# Shaping a minibinder against a UXT homolog

A phenylalanine on one of the target's helices sits at the heart of this site, with both ends of the binder's chain gathered around its ring. The target is the protein UXT homolog from Syrphini, and the binder is a helical miniprotein of 94 residues.

The target sequence: MMDKVSKENIESYINDTLKEEIKRLDQYIQAYNEEIMEFVQLKNSIEALQKKGGEKLKTQMNIGGRCFMKAEVQNTDKIIIDVGKSCFVEFTMVEAIKFLNFKITVLTKECQVIRDESIKQRSNVKLTMVLS

The starting binder: MKELLKKMLKAIMKLLNALEEEAEDDEDDEKEVKKLKKLVRKMQKEVGDDDDDDEIDDLAKEVIKELKKFQSFKEILDVLMTHLEIIFIILKNN

The two are predicted to dock like this:
């Protein structure tokens, strides 16, 4: 029969390891949510520019996230987007909205996989405490 | 959708150029990036010449297979994988 102190030490080590993994997964989830929000805000800004249709608003799109407005665009139907690692691609406004919708969809799916894993790990911690 | 597909392949090529720059210190990684760029160039040609979504789909699957061979560069590989998923969505809708 294992003594009480040795059992408590093993249980504490397992519990701390599982809690660290949960913390890591939660950090990934937070990073995904922040990126998704940035793309949603960019999409909303592009949609607003389409409604107003004027050159007046193109300079206001050069804000935050991974998006840069090209200064030499001769009309308002083009936008330059950082597709990652400071790699920039020029899109029409229609293309940009479609791209952002697809990107948001993919990132949301990736985040949900991680969220499901976090839920599973939290259930394992609770079960381990009950069974031990 | 064809124009968006061309833009997505352009994005992937730019990301592969960035990966090549990060991988230049390892000869095996550099060879693998060149292989990846060759596959993406074939995809670009198929979009430009023919409307053969099955060939583009097969090439994209091969690109994913080759990307999984890397043991480093997780951040840029994740970005590349996201863009390949967008390509599959575009192909599925057409």
């Amino acid at each position: 029969m294992m003594d009480k102190v040795s059992k408590e030490n093993i249980e504490s080590y397992i519990n701390d390891t599982l809690k660290e993994e949960i913390k890591r997964l939660d950090q990934y989830i937070q990073a995904y949510n922040e990126e998704i929000m940035e793309f949603v805000q960019l999409k909303n800004s592009i949609e607003a520019l389409q409604k107003k249709g004027g050159e007046k608003l193109k300079t206001q799109m050069n804000i935050g996230g991974r998006c840069f407005m090209k200064a030499e665009v001769q009309n308002t139907d083009k936008i330059i987007i950082d597709v990652g690692k400071s790699c920039f691609v020029e899109f029409t406004m229609v293309e940009a909205i479609k791209f952002l919708n697809f990107k948001i969809t993919v990132l949301t799916k990736e985040c949900q996989v991680i969220r499901d894993e976090s839920i599973k790990q939290r259930s394992n911690v609770k079960l381990t405490m009950v069974l031990s | 959708m064809k124009e968006l597909l061309k833009k997505m392949l352009k994005a992937i090529m730019k990301l592969l150029n960035a990966l090549e720059e990060e991988a230049e210190d390892d000869e095996d990684d550099e060879k693998e990036v060149k292989k990846l760029k060759k596959l993406v160039r074939k995809m670009q040609k198929e979009v430009g010449d023919d409307d053969d979504d099955d060939e583009i789909d097969d090439l994209a699957k091969e690109v994913i297979k080759e990307l999984k061979k890397f043991q480093s560069f997780k951040e840029i590989l994740d970005v590349l994988m996201t863009h390949l998923e967008i390509i599959f969505i575009i192909l599925k809708n057409n």

That phenylalanine is the target's F102. Nearby lie its F99, K103, V106 and E110, and to one side runs a stretch of strand and loop from V83 to T92. The binder meets this surface with its first and fourth helices.

All structures here are computed, and the effect of each substitution is inferred from a model's assessment of the interface, with nothing measured. Each candidate is built from the running best and compared with it.

## The strands and the K85 loop

What happens with L15→F and I90→K? Predicted affinity decreases sharply, and the model cannot place the binder with confidence. In the starting design, L15 of the first helix rests on the target's G84, K85 and C87, while I90 of the fourth touches F102. A ring may crowd the loop, and a charged lysine may make a poor partner for F102, but the two effects cannot be separated.

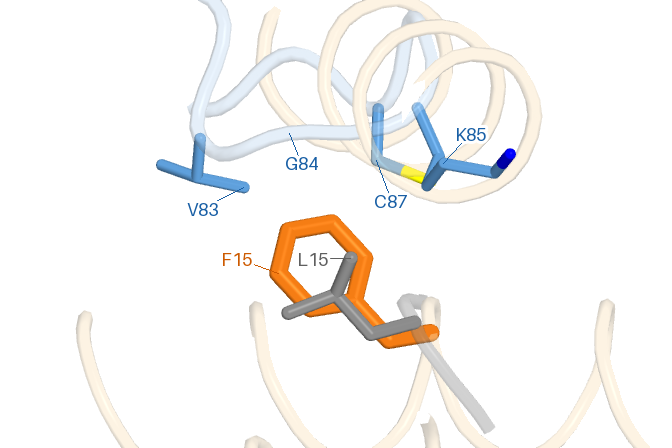
L15→F laid onto the earlier pose near the target's G84, K85 and C87, with the old side chain gray, the new one orange and target residues blue. Each close-up shows one of several predicted models, with close polar atoms joined by dashes; the text follows the consensus of the predictions, so the two can differ.

How do K14→F and H83→F fare? Again there is a large decrease in predicted affinity, with no reliable pose. The binder's K14 had touched the target's C87 and hydrogen-bonded to the F88 backbone, and its H83 had leaned on the target's V83. Phenylalanine offers no side-chain hydrogen bond and may fit poorly in either place.

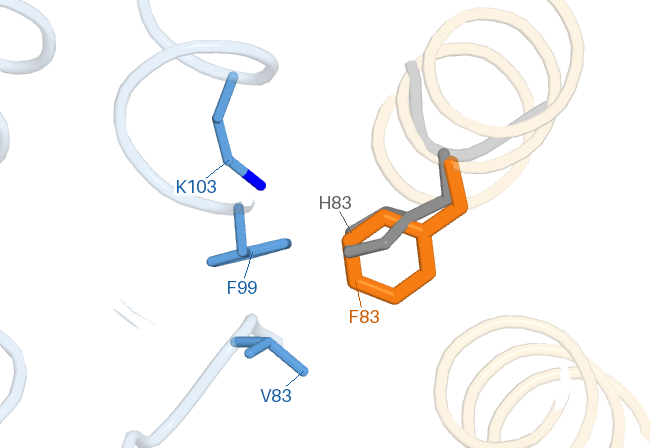
H83→F beside the target's V83, F99 and K103.

What about E3→D, K14→R and E22→L together? Predicted affinity decreases steeply. On the binder, D3 remains near the like charge of the target's E95, R14 keeps the lysine's contacts, and K74 newly touches the target's Y28. The clear loss is E22's salt bridge to the target's K85, which leucine cannot form. That may contribute, though the contacts hardly explain so large a drop.

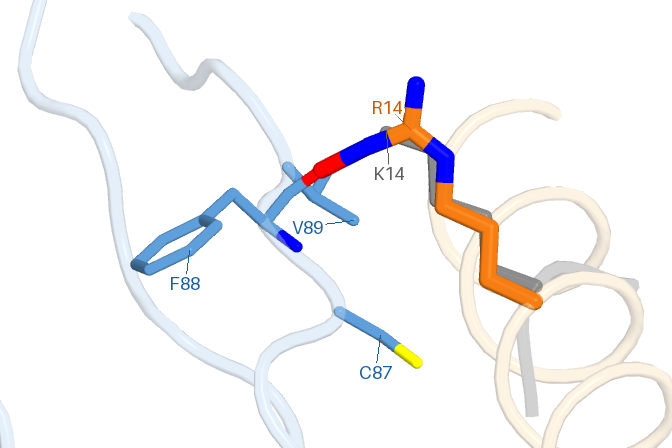
K14→R alongside the target's C87, F88 and V89.

What comes of K14→M with D78→R? Predicted affinity increases, and this candidate becomes the running best. The binder's M14 still touches the target's C87 but gives up the backbone hydrogen bond, while L15 slips off C87. On the fourth helix, D78 had no steady partner, whereas R78 forms a salt bridge with the target's E35. A long, positive side chain suits that acidic neighbor, although methionine may share the credit. Both substitutions carry forward.

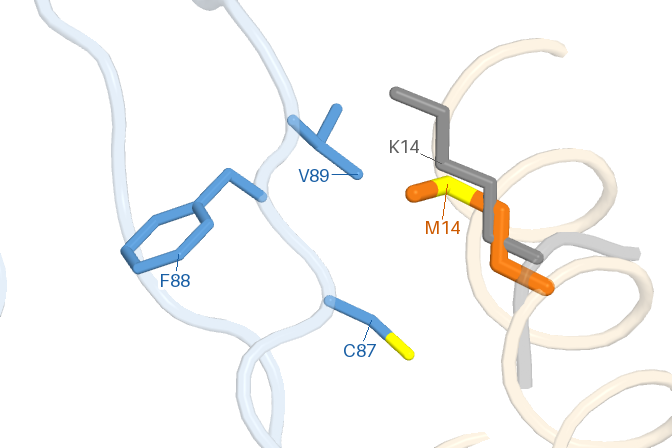
K14→M next to the target's C87, F88 and V89.

## Around F99 and along the fourth helix

Where do M8→Y and H83→I lead? To a large decrease in predicted affinity and an uncertain placement of the binder. In the running best, M8 lies against the target's F91 and F99, and H83 both touches the target's V83 and hydrogen-bonds to its backbone. Tyrosine may be too bulky between the rings, and isoleucine cannot supply that bond.

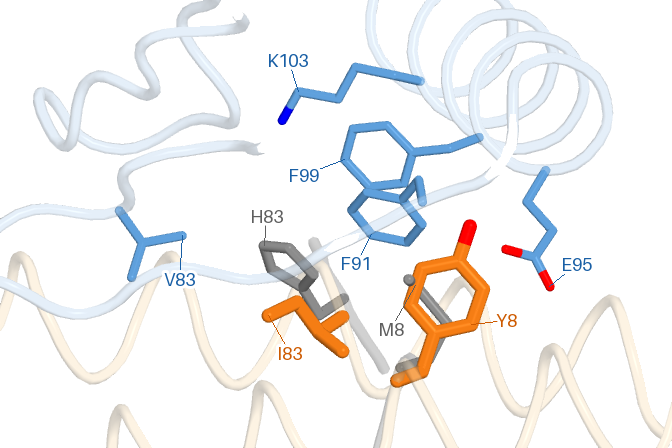
M8→Y and H83→I among the target's V83, F91, E95 and F99.

How does the design respond to E75→Q and R78→K? Its predicted affinity decreases substantially. The binder's K78 keeps the positive charge but trades the E35 salt bridge for packing and a hydrogen bond with the target's Y32. Q75 only grazes the target's K85, where glutamate had sat against it, and M8 loses the target's F91. Both original side chains face opposite charges, so weaker electrostatic pairing is a plausible cause.

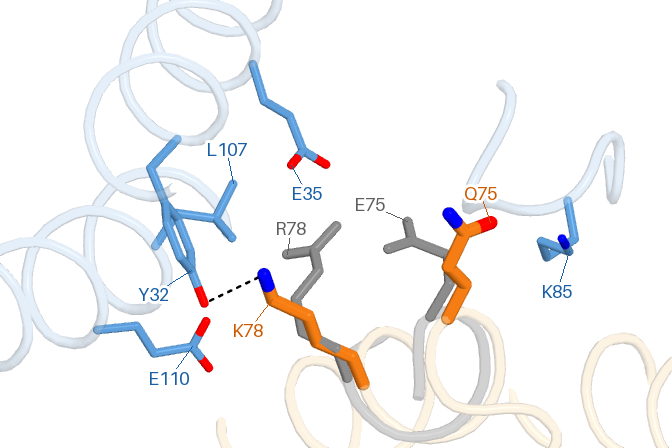
R78→K and E75→Q with the target's Y32, E35 and K85.

What do R78→D, E85→K and I86→V do? They decrease predicted affinity. The binder's new K85 still touches the target's V106 and adds a salt bridge to E110, but D78 lets go of E35. The smaller V86 keeps F102 while losing the target's F99 and K103. Among other shifts, the binder's H83 gains F99 and M8 loses F91. The losses seem to outweigh the new charge pair.

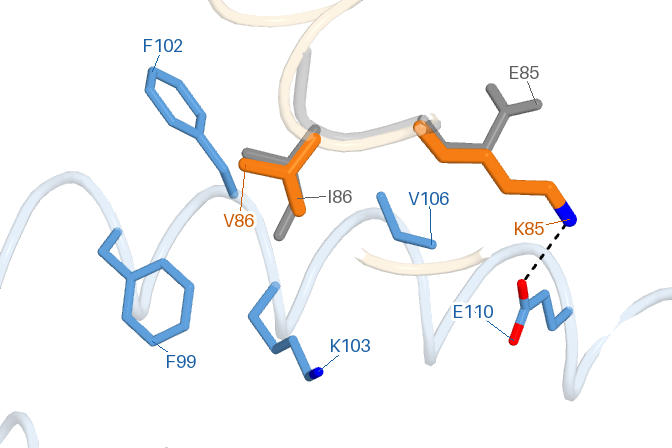
I86→V and E85→K facing the target's F99, F102, K103, V106 and E110.

And M1→F, L15→V and H83→Q? Predicted affinity decreases greatly, and no dependable pose emerges. M1, at the binder's tip, had touched the target's F102, L15 the loop around G84, and H83 the target's V83. Glutamine can donate a hydrogen bond, so polarity at position 83 is not enough to preserve the pose in this combination.

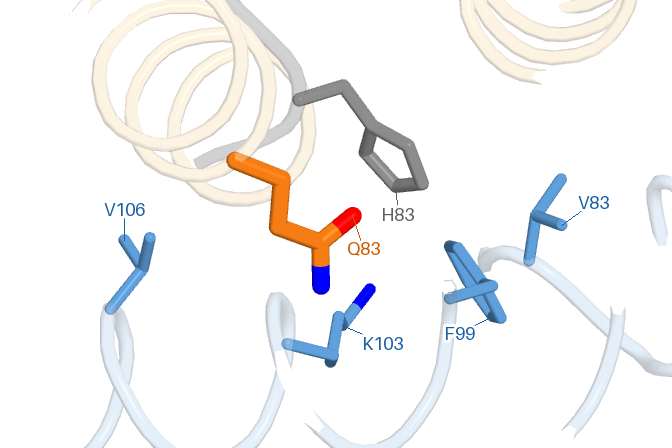
H83→Q laid onto the earlier pose near the target's V83, F99 and K103.

## From F102 across to the loop

What is the effect of L4→I with N93→Q? Predicted affinity decreases. The binder's L4 had touched the target's F91 and F102, whereas I4 keeps F102 and exchanges F91 for E95 and F99. The longer Q93 settles onto F102, which asparagine only brushed, but the binder's I86 loses F99. Isoleucine branches closer to the backbone than leucine does, and that shape may fit these rings less well.

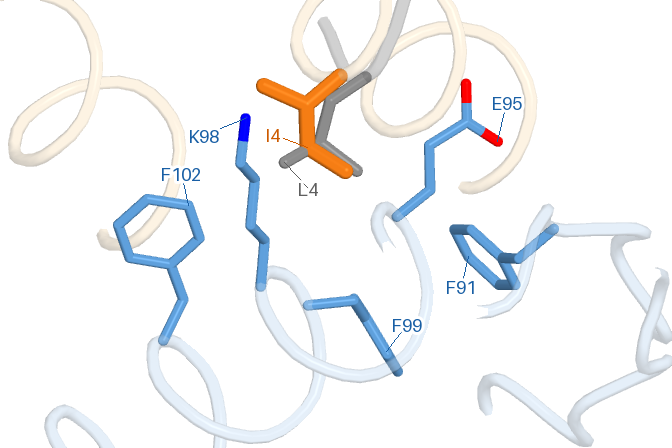
L4→I amid the target's F91, E95, F99 and F102.

How do L15→F, E22→I and E75→R turn out? The decrease in predicted affinity is large, and the model settles on no clear pose. All three binder positions had bordered the target's K85, with E22 by now only skimming it. The substitutions remove two negative charges near that lysine and add a positive one, which could repel it. The ring at position 15 may compound the problem.

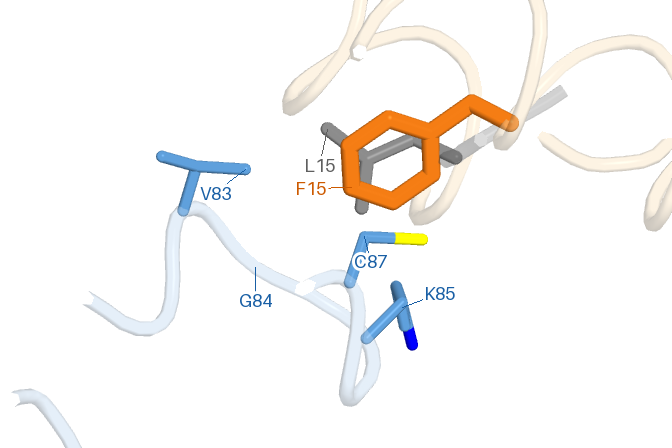
L15→F by the target's V83, G84, K85 and C87.

What follows from K7→V and L15→R? Predicted affinity decreases heavily, leaving the binder without a trustworthy placement. Its K7 had stretched along the target's V89, E90 and F91, with a hydrogen bond to the E90 backbone and a salt bridge to E95. Valine has neither the reach nor the charge for this. Arginine at position 15 would also bring positive charge toward the target's K85.

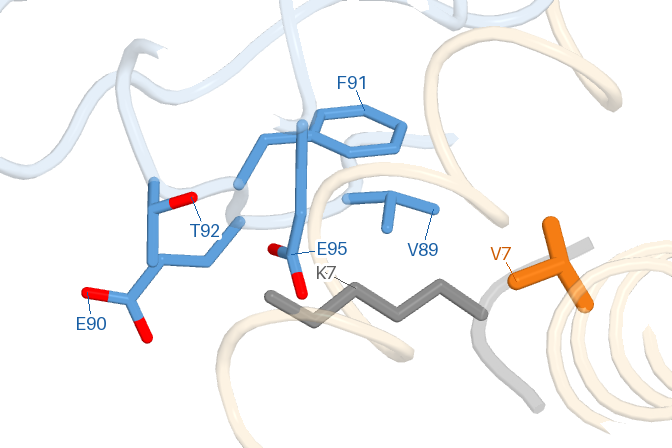
K7→V laid onto the earlier pose near the target's V89, E90, F91 and E95.

What about L15→I, T82→I and E85→K? Predicted affinity stays about level, and the running best is retained. The binder's I15 touches the target's C87 instead of the loop. I82 keeps the target's K103 and V106 and adds L107, but lacks threonine's hydrogen bond to E110. That glutamate now forms a salt bridge with the binder's K85. Gains and losses may cancel, or each may be small.

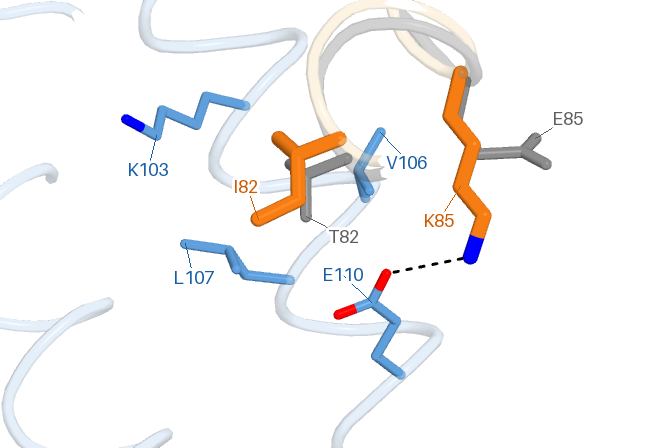
T82→I and E85→K opposite the target's K103, V106, L107 and E110.

How does E75→Y with H83→F perform? Predicted affinity decreases markedly, and the pose becomes unreliable. The binder gives up both an acid beside the target's K85 and the histidine's hydrogen bond to the V83 backbone. Every replacement of H83 has come with a lost pose, which suggests a specific fit, though none was made alone.

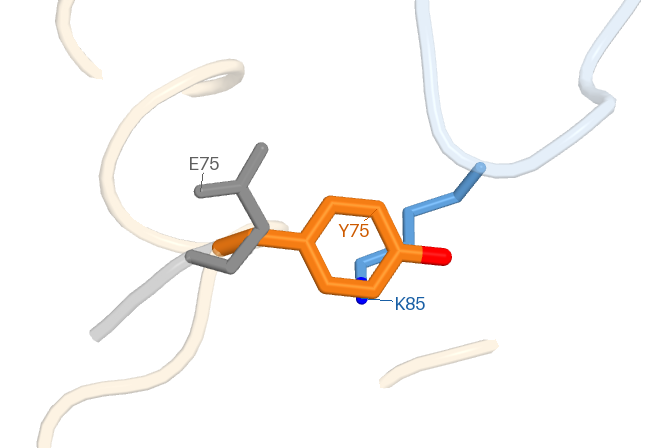
E75→Y laid onto the earlier pose beside the target's K85.

## The aromatic patch and its rim

What happens with L4→I, A11→I and I76→V? There is a decrease in predicted affinity. The binder's I11 extends alanine's contact with the target's V83 to V89 and F99, and V76 stays on the target's K85. However, I4 only skims E95 and F102, M1 leaves F102, and M8 leaves F91. Extra bulk at position 11 may lift the start of the helix, although L4→I has already accompanied one decrease.

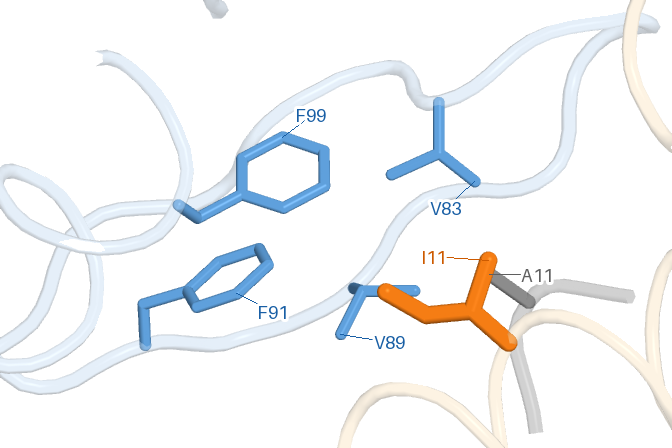
A11→I among the target's V83, V89, F91 and F99.

Where do L4→Q, K7→L and M14→I take the design? Predicted affinity decreases by a wide margin. The binder's L7 touches the target's F91 and E95 but cannot make lysine's salt bridge or hydrogen bond. Polar Q4 keeps F102 and loses F91, while I14 stays on C87. The binder's M1, M8 and A11 also lose contacts. Polar and oily side chains have in effect swapped places, probably to the detriment of both sites.

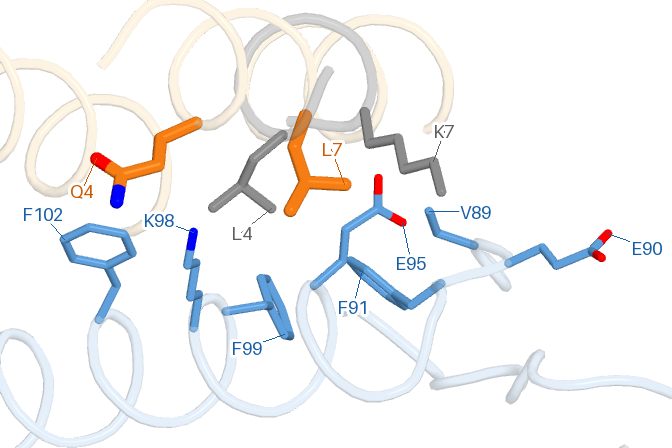
K7→L and L4→Q near the target's E90, F91, E95 and F102.

What comes of M8→V, E85→R and I89→L? Predicted affinity increases, making this the running best, with all three substitutions kept. The binder's R85 retains the target's V106, lies along E110 and forms a salt bridge with it. L89 spreads from F102 onto T105 and V106. V8 keeps F99 but loses F91, while the binder's L4 gains F99 and I86 loses it. Matched charges and broader packing plausibly explain the gain, though no substitution is isolated.

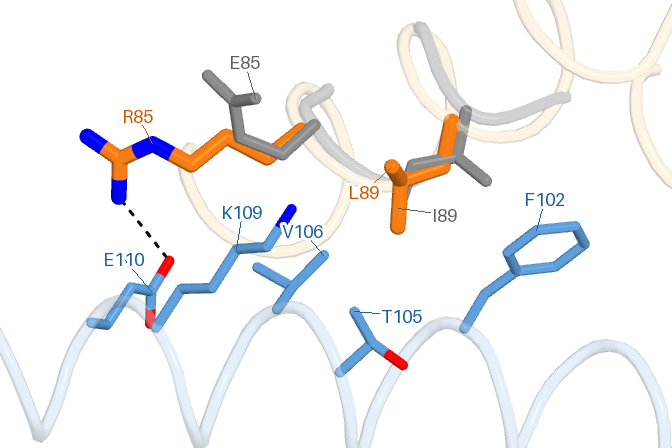
I89→L and E85→R against the target's F102, T105, V106 and E110.

## The complete interface

This last candidate is the best overall, with a confidently modelled interface and a large increase in predicted affinity over the start. It carries M8→V, K14→M, D78→R, E85→R and I89→L.

Its sequence: MKELLKKVLKAIMMLLNALEEEAEDDEDDEKEVKKLKKLVRKMQKEVGDDDDDDEIDDLAKEVIKELKKFQSFKEILRVLMTHLRIIFLILKNN

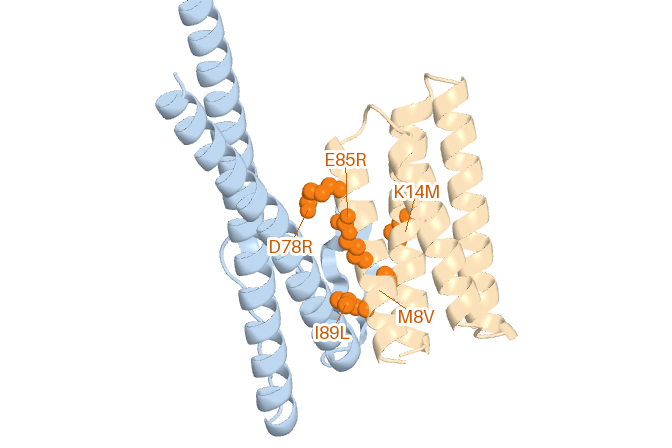
The whole final complex, with the target pale blue, the binder pale orange and side chains that differ from the start as orange spheres.

## What this target wants

Because substitutions came in groups, preferences at single positions remain inferences. The predictions favor a nonpolar core over the target's F91, F99, F102 and V106, supplied by the binder's L4, V8, I86, L89 and I90. Toward the strands and loop, they favor a small residue at binder position 11, methionine at 14, leucine or perhaps isoleucine at 15, and histidine at 83.

Around that core, the predictions favor complementary charges: the binder's K7 for the target's E95, R78 for E35, R85 for E110, and E75 beside the target's K85. They weigh against new aromatic rings at binder positions 8, 14, 15, 75 and 83, against replacing L4 or K7, against shrinking I86, and against positive charge near the target's K85 loop.